Substitutions in a minibinder against an ASCH domain-containing protein

The starting design is a 76-residue minibinder with three helices, set against an ASCH domain-containing protein from candidate division MSBL1. All structures and binding effects described here are computed rather than measured, and may be mistaken.

Target sequence: MDRLFVPLKTEPFQWFRSGKKKWELRGISSQFNRDTVVPSRSVELRKGYNGESIWGIVDCVETFGSLESVVDNLDFRAIIPPTETRGGFLSRAKELLSGYDEFIAFRVLIEDKEK

Starting design: EEEFRRILRILRNIYRRLVRLARRNPRIRELIDQIRDFMVFLMSGDETLEDLENLEDWFERFWRNFMRELRYVLRR

Co-folded model of the target and the binder:
Amino acid sequence: MDRLFVPLKTEPFQWFRSGKKKWELRGISSQFNRDTVVPSRSVELRKGYNGESIWGIVDCVETFGSLESVVDNLDFRAIIPPTETRGGFLSRAKELLSGYDEFIAFRVLIEDKEK
Amino acid sequence: EEEFRRILRILRNIYRRLVRLARRNPRIRELIDQIRDFMVFLMSGDETLEDLENLEDWFERFWRNFMRELRYVLRR
């Protein structure tokens, strides 16, 4: 199975690199759903579209019917590390994922570059 | 920062037009998803200087690919 391509701006990329961010959260779409985001699939986390990459695998996958249920079940600091409160996370996530009805979160296990 | 807002405004306008077209052509749905995914990418995290330096290139690359696929969908 082809790798899952995940382009990221500099901040989210560095959050994954530093280990502060474990989960990527997206709205369910043709690009991100239970058929495309599956355990053990290779993940390429790339800075922008032409920058450096770090590689990992999908560890586990969760789907949610609301952002409230995301924060009830996952550590929101592992999704958006700068958020300090449940309410702060929800405000940011609702802005980011406005218009989505269903959500998918996947945990990425970062592999050592030399593996 | 003004460049991010301008690009997001362009993308939101295209998004609204595609939603209307999707009623008549279901194949437009994947293009809607592409725009939404790109907007999520642009809105994630605070903008850094490195992001600003790449913004025009990211948009041109997205636009070129998006327009190619839109033309393909509309040709039948």
């Amino acid at each position: 199975m082809d790798r899952l391509f995940v382009p990221l701006k500099t901040e989210p990329f560095q959050w994954f690199r530093s280990g502060k961010k474990k989960w990527e959260l997206r709205g369910i779409s043709s690009q991100f759903n239970r058929d495309t985001v599956v355990p053990s699939r290779s993940v390429e986390l790339r800075k922008g579209y032409n920058g450096e990459s770090i590689w990992g695998i999908v560890d586990c996958v969760e789907t949610f019917g609301s952002l409230e249920s995301v924060v009830d079940n996952l550590d929101f600091r592992a999704i958006i590390p700068p958020t300090e409160t449940r309410g702060g996370f929800l405000s940011r996530a609702k802005e980011l994922l406005s218009g989505y009805d269903e959500f998918i979160a996947f945990r990425v296990l970062i592999e050592d570059k030399e593996k | 920062e003004e460049e991010f807002r301008r690009i997001l405004r362009i993308l939101r306008n295209i998004y609204r037009r595609l939603v209307r077209l999707a009623r008549r052509n279901p194949r437009i749905r994947e293009l809607i998803d592409q725009i939404r995914d790109f907007m999520v990418f642009l809105m994630s995290g605070d903008e850094t200087l490195e992001d600003l330096e790449n913004l025009e290139d990211w948009f041109e690359r997205f636009w070129r690919n998006f327009m190619r696929e839109l033309r393909y969908v509309l040709r039948r």

The binder meets the target mainly through helix 2, helix 3 and the loop between them. On helix 2, D33 hydrogen-bonds to target S30, R36 reaches target G99 and Y100, and F41 lies among target P7, L8, K9, G48 and Y49. The binder's backbone at L42, S44 and G45 hydrogen-bonds to target K9. On helix 3, D51 hydrogen-bonds to target T10, and W58 rests against target K9, G48 and Y49. Each round is compared with the parent sequence, meaning the best design so far.

Round 1. With E30L + S44Q in place, the binder is predicted to outbind the starting design. Loop residue S44 offers only a backbone hydrogen bond to target K9, whereas the longer Q44 hydrogen-bonds to target K21 and E24 and touches P12 and L96. An amide can both donate and accept, which suits this mixed-charge site. Position 30 on helix 2 only grazes the target in either form, so Q44 is the likelier, though untested, source of the gain. Both substitutions enter the parent sequence.

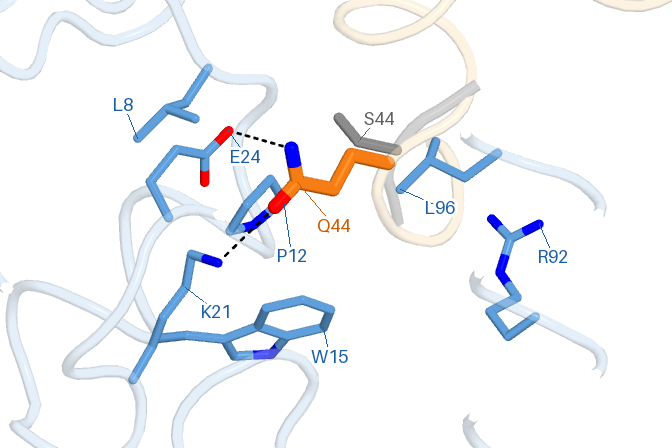
S44Q near target P12, K21, E24 and L96, with the old side chain gray, the new one orange and target residues blue. In every panel, a dashed line is a polar contact in that particular model; only those that persist from model to model count as bonds in the text.

Round 2. The R29Q + R36K variant shows essentially unchanged predicted binding. On helix 2, K36 keeps the arginine's hydrogen bond to the target G99 backbone and its contact with Y100, suggesting that either long, basic side chain serves. Position 29 has no lasting target contact as either residue. The parent sequence stays.

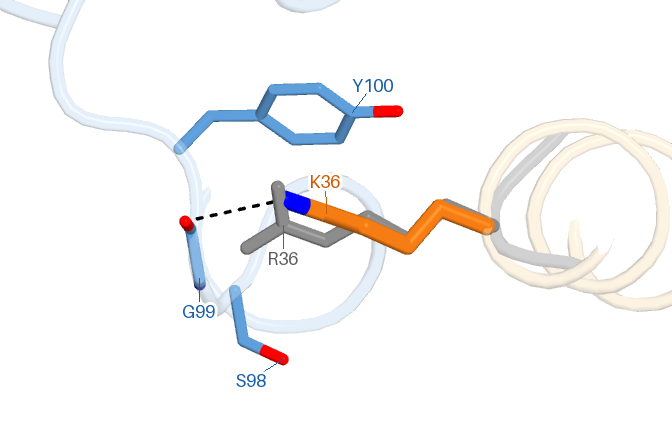
R36K beside target S98, G99 and Y100.

Round 3. As a variant of the parent sequence, E50L + D51L is predicted to be a much weaker binder, and cannot be placed reliably on the target. In the parent's helix 3, E50 forms a salt bridge with target K47, and D51 hydrogen-bonds to the side chain and backbone of target T10. Leucine can do neither, which plausibly explains the loss.

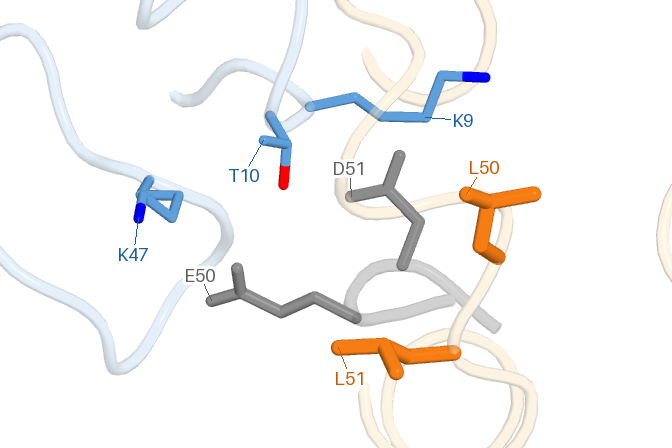
E50L + D51L, laid onto the parent's pose, near target K9, T10 and K47.

Round 4. With L30A + F41V in place, the binder is expected to underperform the parent sequence. V41 still touches target P7 and L8 but no longer reaches K9, G48 or Y49, so it probably underfills the site of the phenyl ring. Binder Q44 also loses its bond to target K21. Position 30 remains marginal to the interface.

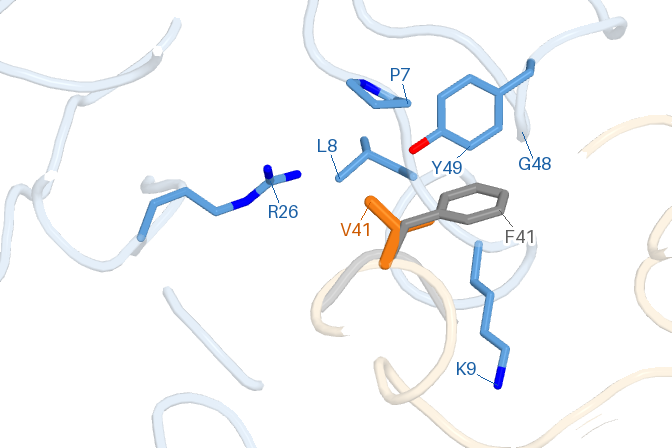
F41V among target P7, L8, K9, G48 and Y49.

Round 5. The F41Y + Q44W variant shows far poorer predicted binding, with no dependable bound arrangement. Tyrosine adds a hydroxyl to a ring already closely surrounded by the target, and tryptophan replaces the amide that bonds to target K21 and E24 with a bulky ring system. Either could be disruptive.

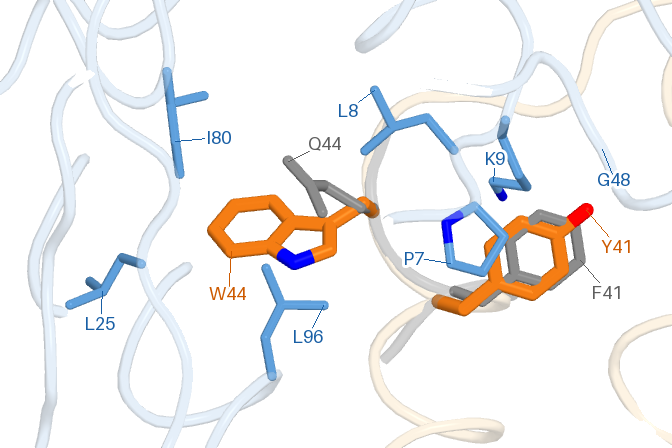
F41Y + Q44W near target P7, L8, K9, G48 and L96.

Round 6. R36F + F41Y is computed to be a much weaker binder than the parent sequence, and its position on the target is again uncertain. A phenylalanine side chain cannot donate the hydrogen bond that R36 gives to target G99. The recurrence of F41Y casts suspicion on the added hydroxyl, although it is never tested alone.

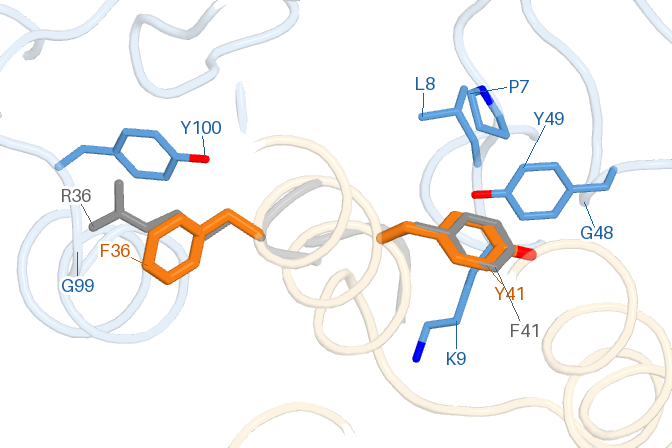
R36F + F41Y near target P7, K9, Y49, G99 and Y100.

Round 7. With R36M + D51E in place, the binder appears in the prediction to fall far short of the parent sequence. M36 lies against target G99 and Y100 but lacks the hydrogen bond. E51 keeps the aspartate's contacts with target K9 and T10, yet binder Q44 loses target K21 and binder V40 loses target R26. The missing donor or the longer acid may shift the fit.

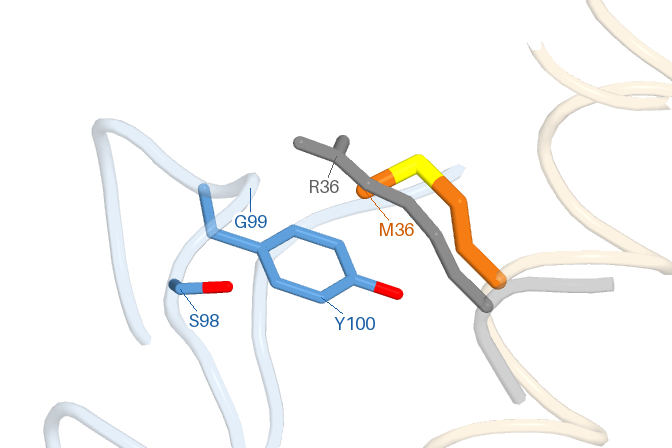
R36M beside target S98, G99 and Y100.

Round 8. The Y15E + R29Q variant shows better predicted binding. Neither position 15 on helix 1 nor position 29 on helix 2 touches the target consistently, before or after. Elsewhere, binder D37 trades contact with target F32 for a salt bridge with R26, and binder F38 draws back from target Y49. The substitutions make the binder more negative, which might suit the basic residues at this site, but direct contacts do not explain the gain. Both join the parent sequence.

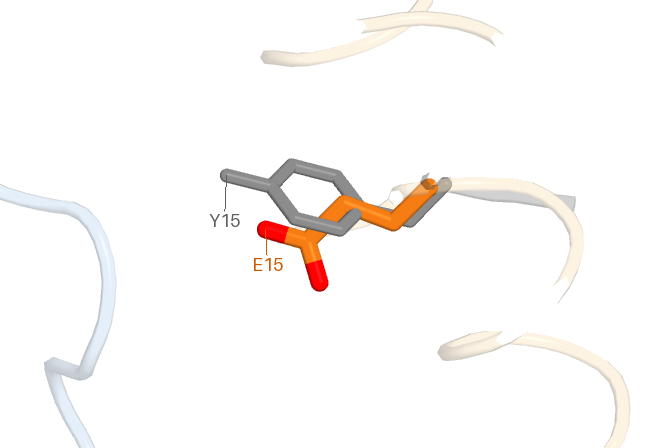
Y15E, with no target residue near enough to be drawn.

Round 9. As a variant of the new parent sequence, M43F + R61E is a weaker predicted binder. At the end of helix 2, F43 keeps the backbone hydrogen bond to target R92 but loses the methionine's contacts with E95 and L96, perhaps because a rigid ring adapts less well. On helix 3, E61 still touches target Y49, while the salt bridge from binder E47 to target K9 disappears.

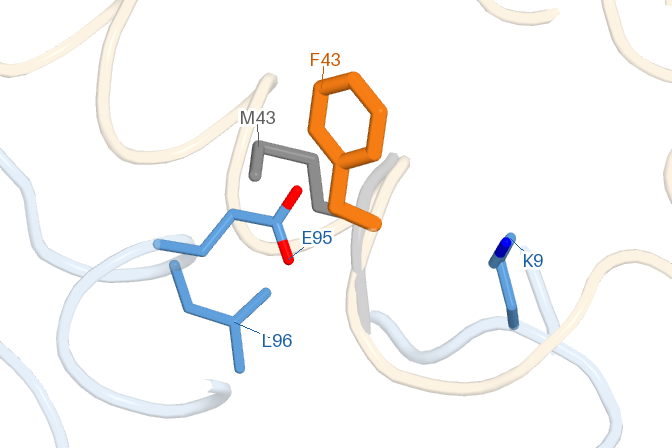
M43F near target K9, E95 and L96.

Round 10. With F38W + D51E in place, the binder is predicted to underperform the parent sequence by a wide margin. On helix 2, W38 rests against and hydrogen-bonds to target Y49, which F38 only brushes. E51 retains its contacts, but binder Q44 loses both target K21 and E24. Q44 also moves toward target K9, as in round 7, hinting that the extra methylene at position 51 displaces the loop.

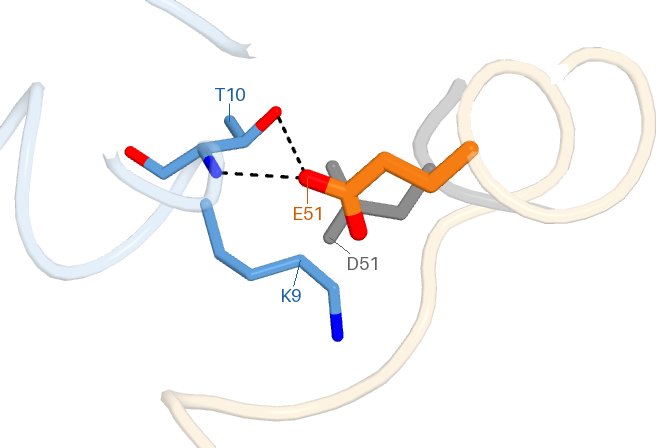
D51E beside target K9 and T10.

Round 11. The D37E + D46E variant shows about the same computed binding. E37 gives up the salt bridge with target R26 and touches F32 instead. In the loop, E46 preserves the backbone hydrogen bond to target E11 and also rests against that residue. Both positions seem to tolerate a longer acid, but the parent sequence is retained.

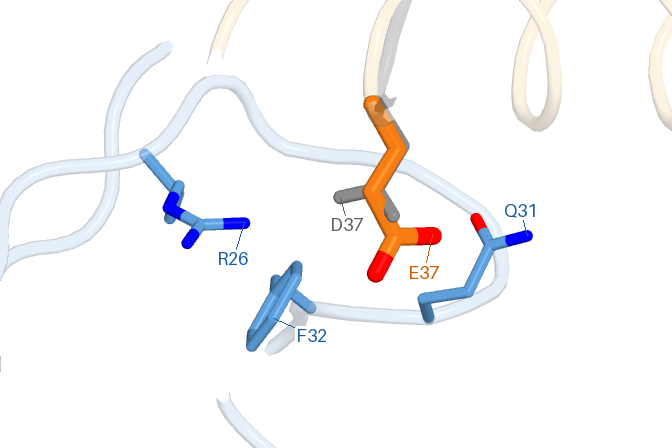
D37E near target R26, Q31 and F32.

Round 12. R36K + Q44G is expected to be a weaker binder than the parent sequence. K36 keeps the bond to target G99, as in round 2. G44 reverts to a backbone hydrogen bond with target K9 and has no side chain to reach P12, K21 or E24. Because the earlier lysine variant held level, removal of the glutamine is the more probable cause.

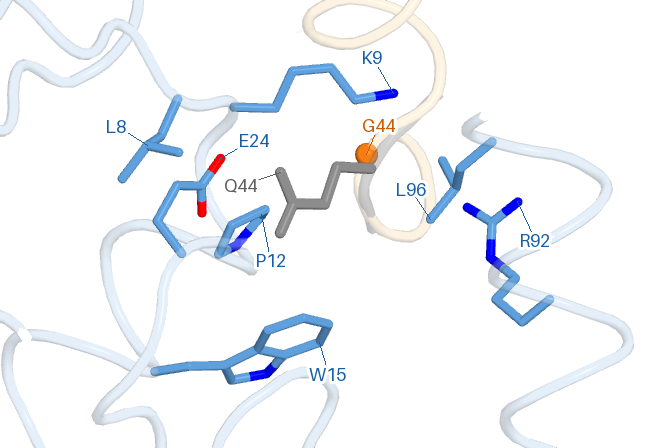
Q44G near target K9, P12, E24 and L96.

Round 13. With R12L + L42W in place, the binder is modelled as binding far less well than the parent sequence. On helix 1, L12 loses the arginine's hydrogen bond to target S98. On helix 2, W42 keeps the backbone bond to target K9 but gains no contact for its bulk. Bonds from binder R36 to target G99 and from binder Q44 to target E24 also vanish, suggesting a wider disturbance.

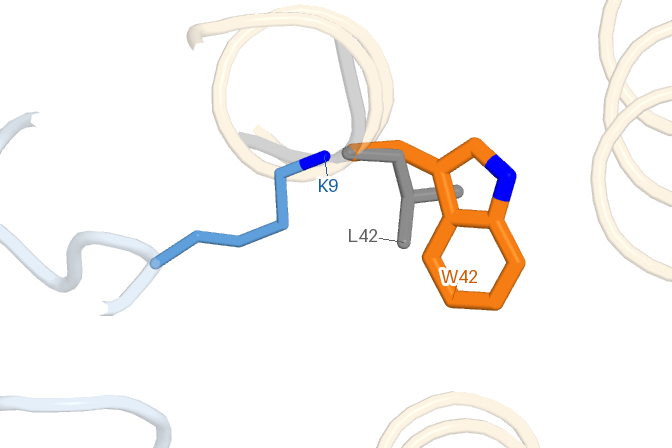
L42W beside target K9.

Round 14. The D33V + G45T variant shows much poorer predicted binding and has no well-defined placement. Valine cannot reproduce the hydrogen bonds from D33 to target S30. Threonine puts a branched side chain where the glycine backbone bonds to target K9, and may crowd or strain the loop.

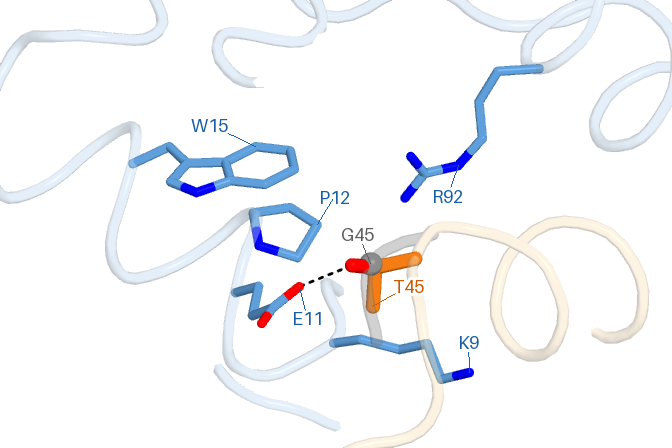
G45T near target K9, E11, P12, W15 and R92.

Round 15. As a variant of the parent sequence, L30S + G45E is a far weaker predicted binder. S30 stays at the margin of the interface. E45 keeps the backbone bond to target K9, touches P12 and W15, and forms a salt bridge with R92, but sits close to the like-charged E11. Binder R36 meanwhile loses target G99 and Y100, so the new contacts may come at the cost of the overall fit.

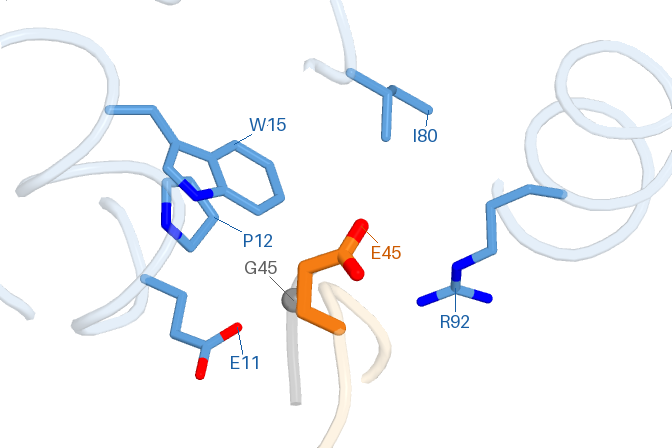
G45E among target E11, P12, W15 and R92.

Round 16. With D46Q + W58M in place, the binder is expected to trail the parent sequence badly. Q46 keeps the backbone bond to target E11 and removes the like-charge pairing. M58, however, only skims target G48, whereas the tryptophan covers K9, G48 and Y49. Losing that broad aromatic surface probably outweighs any electrostatic relief.

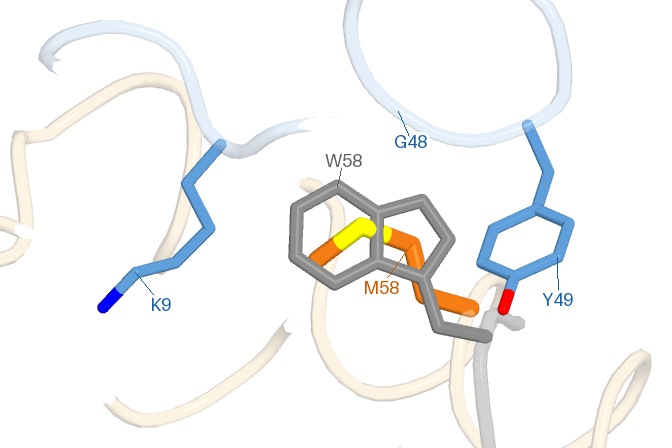
W58M near target K9, G48 and Y49.

Round 17. The D37E + G45A variant shows far poorer computed binding. Here E37 keeps the salt bridge with target R26 and touches Q31 and F32. A45 holds the backbone bond to target K9 and meets P12, but binder Q44 loses target K21. Since D37E is tolerated in round 11, even a methyl group at position 45 may be too much.

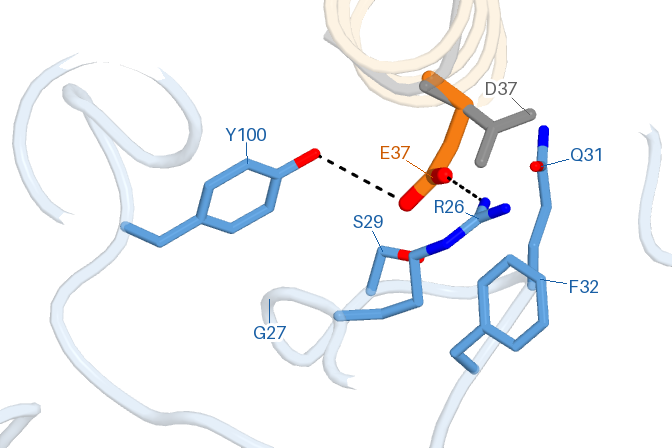
D37E near target R26, Q31 and F32.

Round 18. R36L + D51L is predicted to be a much weaker binder than the parent sequence, with no credible position on the target. The leucines remove the side-chain groups that hydrogen-bond to target G99 and T10. This agrees with earlier nonpolar replacements at both positions, though their shares cannot be separated.

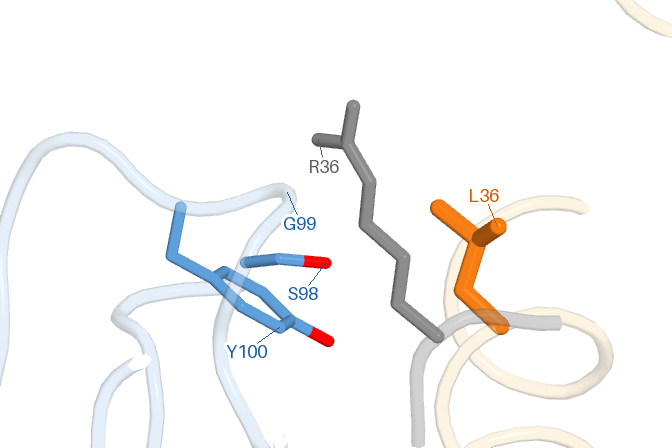
R36L beside target S98, G99 and Y100.

Round 19. With M43L + D46E in place, the binder is predicted to roughly match the parent sequence. L43 keeps the backbone bond to target R92 and the contact with L96, losing only E95, so an aliphatic side chain seems sufficient. E46 behaves as in round 11. Neither substitution is carried forward.

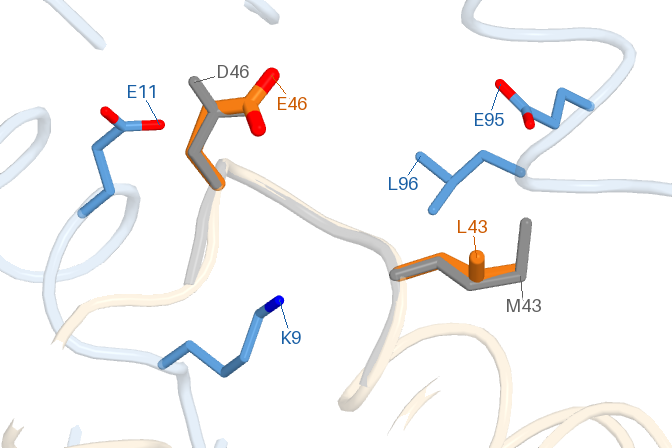
M43L + D46E near target K9, E11, E95 and L96.

The best design overall is that of round 8, carrying Y15E + R29Q + E30L + S44Q. It is predicted to bind better than the starting design, and its interface is modelled with confidence.

Final design: EEEFRRILRILRNIERRLVRLARRNPRIQLLIDQIRDFMVFLMQGDETLEDLENLEDWFERFWRNFMRELRYVLRR

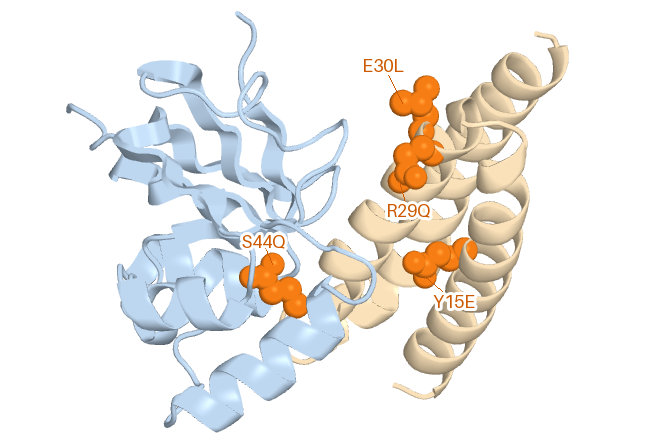
The final complex, with the target pale blue, the binder pale orange and side chains that differ from the start shown as orange spheres.

The predictions favor a binder that surrounds target K9 with backbone hydrogen bonds and aromatic side chains, although paired substitutions make every single-position preference an inference. They favor phenylalanine at binder position 41 and tryptophan at 58, against target K9, G48 and Y49, and glycine at 45 in the loop. The preferred polar anchors are glutamine at 44 for target K21 and E24, aspartate at 51 for target T10, and arginine or lysine at 36 for the target G99 backbone. Binder R12, D33, L42 and E50 also appear worth keeping, on thinner evidence. Positions 37 and 46 accept either acid, and 43 accepts methionine or leucine beside target L96. The predictions weigh against any tested side chain at 45, a smaller or hydroxylated residue at 41, aromatic bulk at 42 to 44, a longer acid at 51, and nonpolar replacements for the hydrogen-bonding anchors.